# Nanobody mutations against a BsuPI domain protein

The target was the intracellular proteinase inhibitor BsuPI domain-containing protein.

Target sequence: MALVGTLDLLTNPDRVSFAFTVENDGDEPVTLSFRDARTADFVVLDGEDERWRWSDEKVFAQMLRSTELVPGDAVTYDGEWSEPEPGTYTAVAILEAEELDCEARAAFSV

Starting nanobody, numbered sequentially: QVQLQESGGGLVQPGGSLRLSCAASGYLISLYNMNWVRQAPGEGREWVSGINYPKGKPYYADSVKGRFTIARDNVKNTLYLLMDSLKSDDTAVYYCARRDNASGGNPPTVYWGQGTQVTVSS

Backbone model:
Amino acid sequence: MALVGTLDLLTNPDRVSFAFTVENDGDEPVTLSFRDARTADFVVLDGEDERWRWSDEKVFAQMLRSTELVPGDAVTYDGEWSEPEPGTYTAVAILEAEELDCEARAAFSV
Amino acid sequence: QVQLQESGGGLVQPGGSLRLSCAASGYLISLYNMNWVRQAPGEGREWVSGINYPKGKPYYADSVKGRFTIARDNVKNTLYLLMDSLKSDDTAVYYCARRDNASGGNPPTVYWGQGTQVTVSS
């Protein structure tokens, strides 16, 4: 409830760029805690089918990290889908923090 | 160059009021998240209140809700904290802070003022 997500996209024929902004719109400081270097993930859906996931091609270092967000703070995470198959999709950005959930969705075509 | 200068602190009795000011230079406060943070003797820094960009929405810690009011004057480029019903627990150095939004898992950059002492003593 405290975290609000926004997903912005920039599309062109050779890539789709994602910007996922997570804002603390609550009334108390929160700490985002992460088990490894994966802080956010991005998924492209064709209808209900997962066509692509940003984290699938990556190896994440075992790295405990935390970031404090006071009320009104935001953080932005970036990702990219290279050489996308043409089509109409839904992008889903997912915060990978422990104990705190946030996601955002946006429709797009490429 | 970002500079923040607090003023308006002092000695006040319980139940009293103070208005803190933070004069900002080097940037426009209306374009950034601005906050008040306090530090009591022997303790860590405690977030008190903030006003966010771009909406100007005010936020308050539970310990000060209903007693403190954050405001800004964009013409004077000054942030205020109006403190009413002060308690001994409010004794601290009060800092004005600009918190820039974070990116890619890096912590937010924070710019601090020098602080102003508020002492609530019976």
């Amino acid at each position: 409830m405290a975290l609000v997500g926004t997903l912005d996209l920039l599309t062109n024929p050779d890539r789709v760029s994602f910007a996922f902004t997570v804002e603390n719109d609550g009334d108390e400081p929160v700490t985002l805690s992460f088990r490894d270097a994966r802080t956010a993930d991005f998924v492209v859906l064709d209808g209900e089918d997962e066509r692509w996931r940003w984290s699938d091609e990556k190896v994440f270092a075992q790295m405990l990290r935390s970031t404090e967000l006071v009320p009104g703070d935001a953080v932005t995470y970036d990702g990219e889908w290279s050489e996308p198959e043409p089509g109409t999709y839904t992008a889903v950005a997912i915060l990978e923090a422990e104990e705190l959930d946030c996601e955002a969705r946006a429709a797009f075509s490429v | 160059q970002v500079q923040l200068q607090e003023s308006g602190g002092g000695l006040v009795q319980p139940g009293g009021s103070l208005r803190l000011s933070c004069a900002a230079s080097g940037y426009l406060i209306s374009l950034y998240n601005m906050n008040w943070v306090r530090q009591a003797p022997g303790e860590g820094r405690e977030w008190v209140s903030g006003i966010n960009y771009p909406k100007g929405k005010p936020y308050y810690a539970d310990s000060v809700k209903g007693r403190f009011t954050i405001a800004r004057d964009n013409v004077k480029n000054t942030l205020y904290l109006l403190m009413d019903s002060l308690k001994s627990d409010d004794t601290a150095v009060y800092y004005c802070a600009r918190r820039d939004n974070a990116s890619g898992g890096n912590p937010p950059t924070v710019y601090w003022g020098q602080g102003t002492q508020v002492t609530v003593s019976s």

All structures and outcomes here were predicted by computation, and none was tested experimentally.

## Step 1: G105D

With G105D, predicted affinity improved greatly over the starting design. In the binder's CDR3, Gly105 had made a backbone hydrogen bond to target Thr67, whereas Asp105 lay against target Arg65 and formed a salt bridge. The gain may have come from that pairing, or simply from replacing flexible glycine with a small polar residue. This variant became the running best.

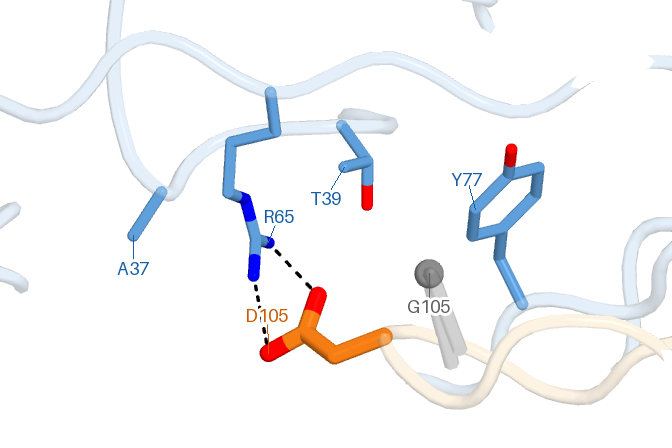
G105D near target Thr39 and Arg65, with the old residue gray, the new one orange and target residues blue. The close-ups each come from a single predicted structure, whose polar contacts are dashed; the description keeps to bonds found in a majority of the models.

## Step 2: N52I

Once N52I was made, the modelled interaction was undermined, and the mutation was dropped. In CDR2, isoleucine still touched target Gly72 but could not replace asparagine's hydrogen bond to target Glu23. Binder Lys55, Lys57 and Tyr59 also lost polar contacts with target Glu23 or Asp25, suggesting that Asn52 helped organize this patch.

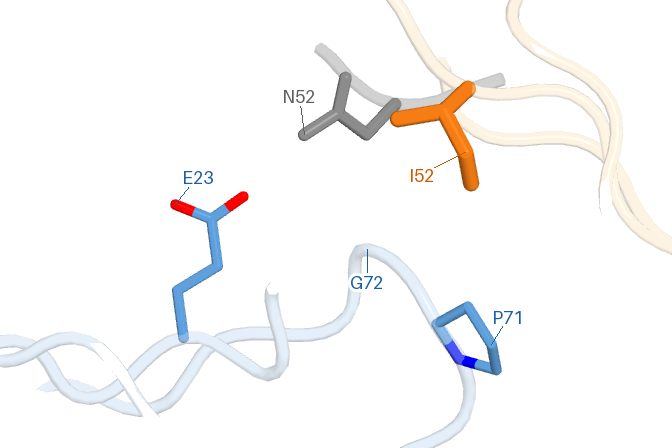
N52I beside target Glu23, Pro71 and Gly72.

## Step 3: N52H/D105W

With N52H/D105W in place, the binder was predicted to bind far worse, so neither mutation was kept. Aromatic rings replaced the binder's partners for target Glu23 and Arg65. No reliable bound arrangement emerged, and this step could not apportion the loss.

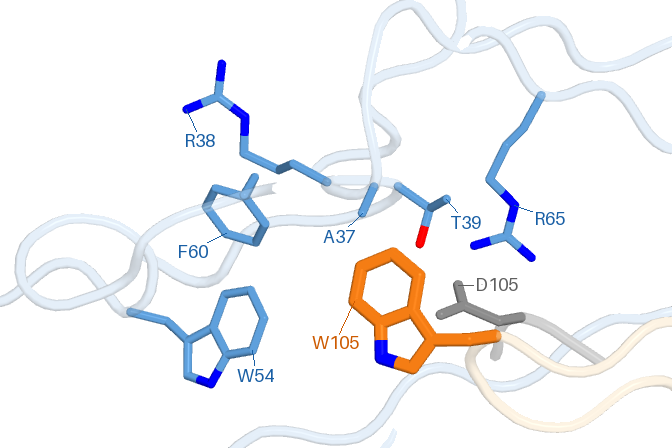
D105W amid target Thr39, Trp54, Phe60 and Arg65.

## Step 4: A102W

Carrying A102W, the binder was expected to attach more firmly. Like alanine, Trp102 in CDR3 paired its backbone with target Ala74 and Thr76 and rested on target Val75. Its larger ring also reached target Leu69, plausibly burying more nonpolar surface, while binder Asn33 gained a hydrogen bond to target Asp73. A102W joined G105D in the running best.

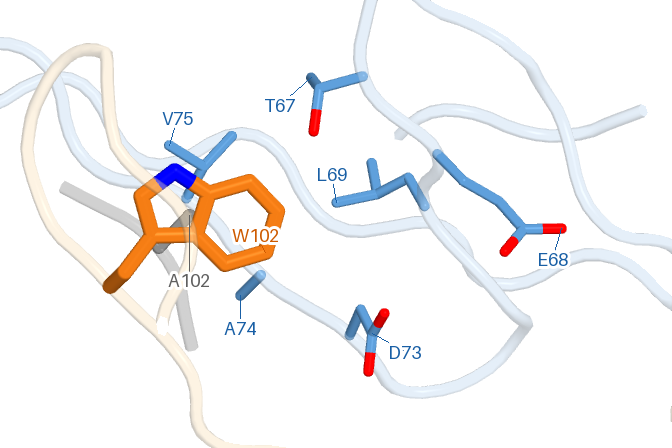
A102W beside target Leu69, Ala74 and Val75.

## Step 5: Y59F/R99N

In the Y59F/R99N variant, predicted recognition was far poorer than in the running best. Tyr59 in CDR2 had hydrogen-bonded to target Glu23 and Asp25, while Arg99 in CDR3 had touched target Val70 and formed a salt bridge with target Asp73. Losing either the hydroxyl or the charge could have mattered, but the complex was too uncertain to inspect. Both mutations were discarded.

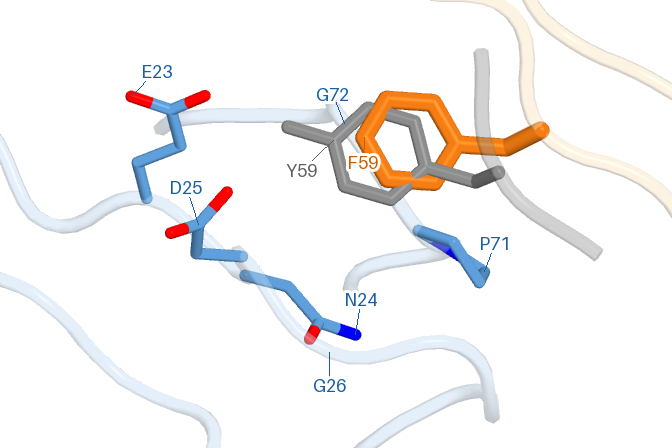
Y59F near target Glu23, Asp25 and Pro71.

## Step 6: N52H

With N52H alone, computed affinity fell sharply, and no dependable binding geometry remained. Histidine may have fitted poorly where binder Asn52 met target Glu23 and Gly72, and it was not kept. This mutation was enough to account for step 3, leaving the effect of D105W unknown.

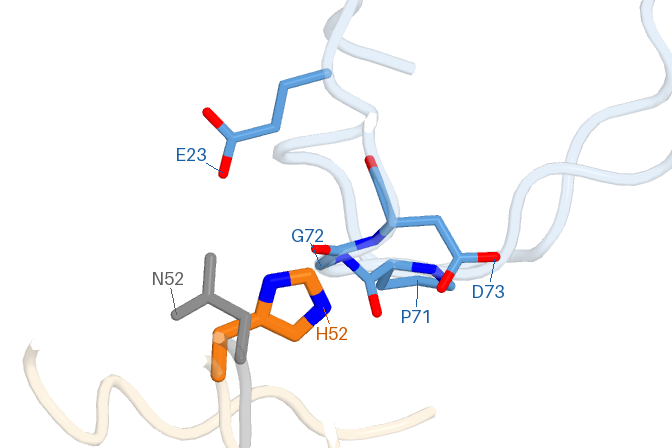
N52H laid onto the earlier design's pose, near target Glu23 and Gly72.

## Step 7: W102F

Once W102F was made, the predicted interaction weakened. Binder Phe102 preserved the backbone pairing and the contacts with target Leu69 and Val75, and also touched target Thr67. However, binder Asn33 lost its hydrogen bonds to target Gly72 and Asp73, so the smaller ring's cost may have been indirect. Trp102 stayed.

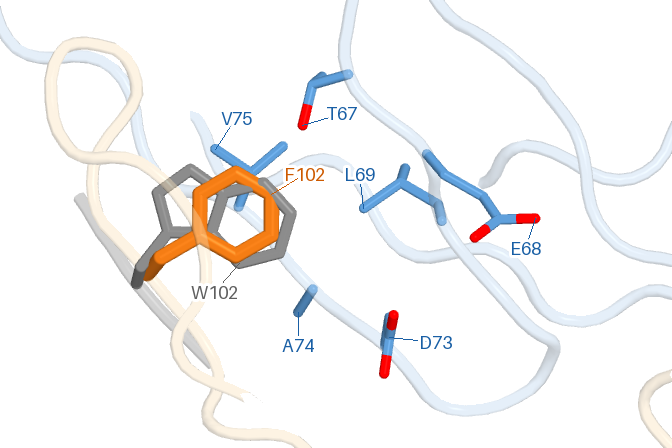
W102F beside target Thr67, Leu69 and Val75.

## Step 8: S103I

With S103I in place, modelled binding was much worse, and serine was retained. Both residues at this CDR3 position only grazed target Thr76, so local contacts did not explain the loss. Elsewhere, binder Trp102 shifted from target Leu69 toward Thr67 and Glu68, and binder Asn33 and Trp47 lost contacts with target Gly72 and Pro29, respectively.

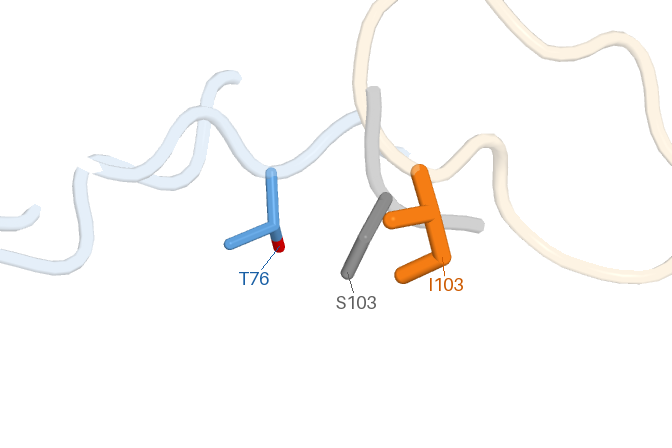
S103I beside target Thr76.

## Step 9: N52D

Carrying N52D, the binder was predicted to attach far less firmly, and it could not be placed reliably. Aspartate resembles asparagine in size, but it put a negative charge where the binder had hydrogen-bonded to target Glu23. Repulsion was a likely cause, and Asn52 remained.

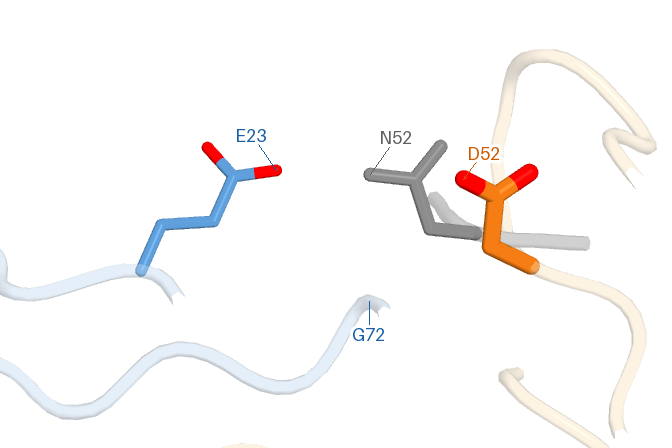
N52D near target Glu23 and Gly72.

## Step 10: W102R

In the W102R variant, computed recognition was poorer than in the running best, which stood unchanged. Binder Arg102 hydrogen-bonded to target Thr67 and the backbone of target Glu68, but gave up the packing against target Leu69. Binder Asn33 also lost its bond to target Asp73. The new polar contacts apparently did not compensate.

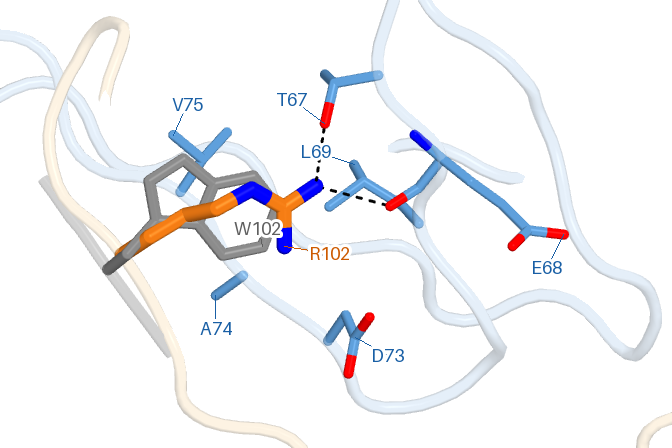
W102R beside target Thr67, Glu68 and Leu69.

## Step 11: G104I

With G104I, predicted affinity diminished greatly, leaving no trustworthy model of the complex. Gly104 in CDR3 had paired its backbone with that of target Thr76. A branched side chain probably crowded this close approach or restricted the loop's shape, and glycine was kept.

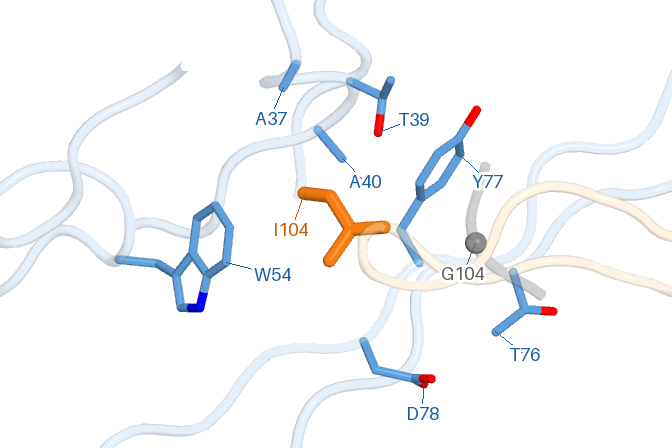
G104I among target Thr39, Thr76 and Tyr77.

## Step 12: W102I

Once W102I was made, the modelled interaction was severely undermined, and the mutation was set aside. Binder Ile102 held the backbone pairing and touched target Val75 but missed target Leu69. Binder Asn101 also lost its hydrogen bond to target Ala74, hinting that branching near the backbone disturbed the neighboring residue.

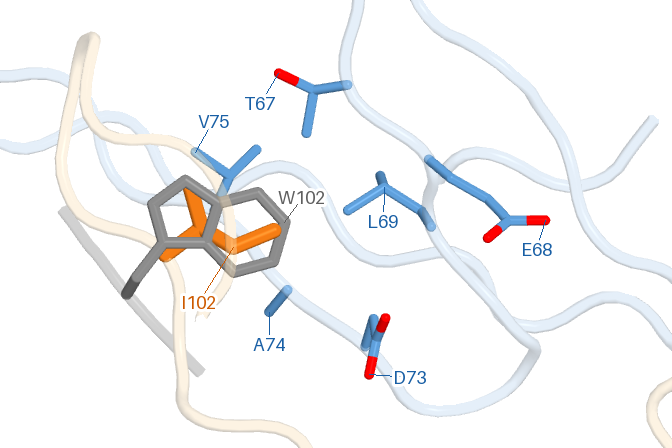
W102I beside target Leu69, Ala74 and Val75.

## Step 13: P58T/S103R

With P58T/S103R in place, the binder was predicted to bind better, and both mutations entered the running best. Where binder Ser103 had only brushed target Thr76, arginine lay against it and formed a salt bridge with target Asp78. Binder Asp105 gained a hydrogen bond to target Thr39. Position 58 in CDR2 made no lasting target contact before or after, so Arg103 seemed the likelier contributor, although neither mutation was tried alone.

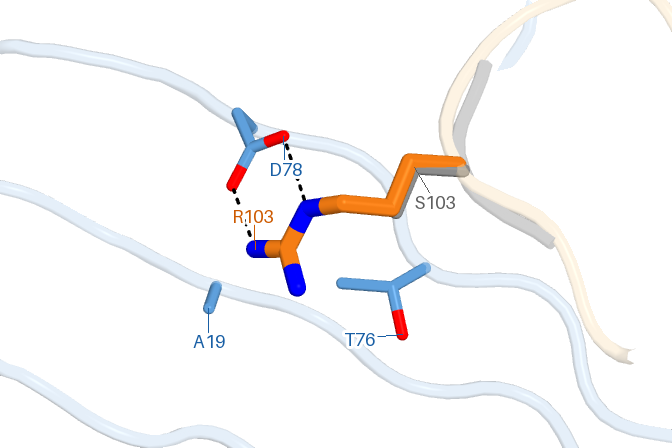
S103R near target Ala19, Thr76 and Asp78.

## Step 14: D105S

Carrying D105S, the binder was expected to attach about as firmly as before. Serine gave up the hydrogen bond to target Thr39 and the salt bridge with target Arg65, while binder Pro107 gained contact with target Thr67. The charge therefore appeared dispensable in this background, though Asp105 stayed in the running best.

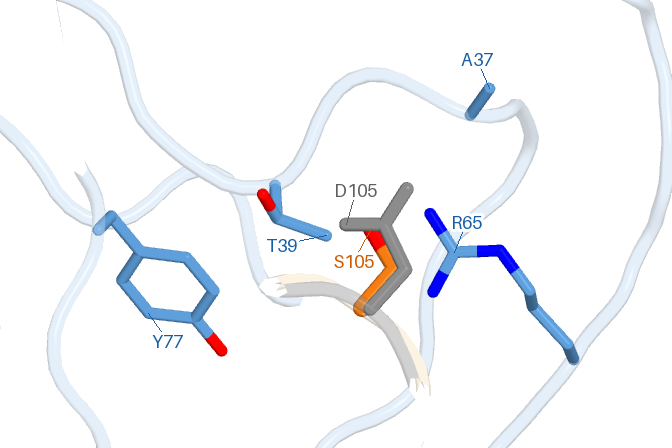
D105S near target Ala37, Thr39 and Arg65.

## Step 15: N33S

In the N33S variant, predicted recognition was much poorer, so asparagine was retained. Asn33 in CDR1 had hydrogen-bonded to target Asp73 and the backbone of target Gly72, and serine was apparently too short to do either. Binder Arg99 also lost a salt bridge with target Glu68.

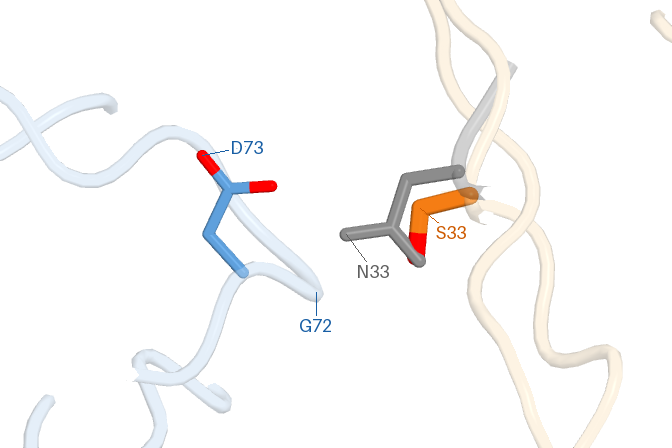
N33S beside target Gly72 and Asp73.

## Step 16: W102Q/D105Q

With W102Q/D105Q, computed affinity diminished, and the pair was not adopted. Binder Gln102 traded packing against target Leu69 for hydrogen bonds to target Thr67 and Glu68, as arginine had. Binder Gln105 touched target Thr39 but lacked aspartate's hydrogen bond and salt bridge. The two effects could not be separated.

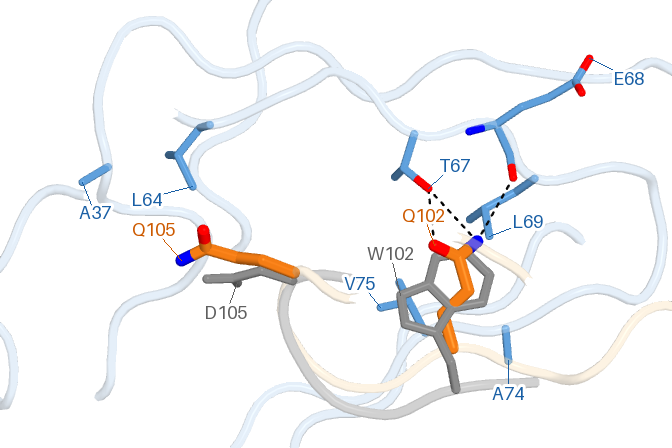
W102Q/D105Q with target Ala37, Thr67, Glu68 and Leu69.

## P58T/A102W/S103R/G105D and the target's preferences

The best design overall carried P58T/A102W/S103R/G105D and was predicted to bind far better than the start, through a confidently modelled interface.

Final sequence: QVQLQESGGGLVQPGGSLRLSCAASGYLISLYNMNWVRQAPGEGREWVSGINYPKGKTYYADSVKGRFTIARDNVKNTLYLLMDSLKSDDTAVYYCARRDNWRGDNPPTVYWGQGTQVTVSS

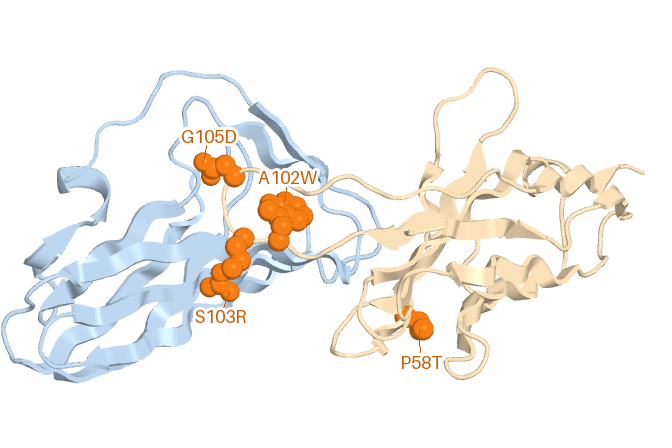
The final complex, with the target pale blue, the binder pale orange and the mutated side chains as orange spheres.

The predictions favored a CDR3 whose backbone paired with the target strand from Ala74 to Thr76. Along it, they preferred glycine at binder position 104 and tryptophan at 102, covering target Leu69 and Val75. Arginine at 103, tried only alongside Thr58, reached target Asp78, while binder position 105 accepted either aspartate or serine.

Elsewhere, the models favored neutral asparagine amides at binder positions 33 and 52, bonded to target Gly72, Asp73 and Glu23. Binder Tyr59 and Arg99 mattered at least as a pair. Binder Trp47 covered target Pro29, Val70 and Pro71, and binder Lys55, Lys57 and Lys65 met acidic target residues, although these positions were never varied.

The predictions disfavored isoleucine at binder positions 102, 103 and 104, phenylalanine or arginine in place of Trp102, a shortened side chain at 33, and an acidic, aromatic or nonpolar replacement at 52.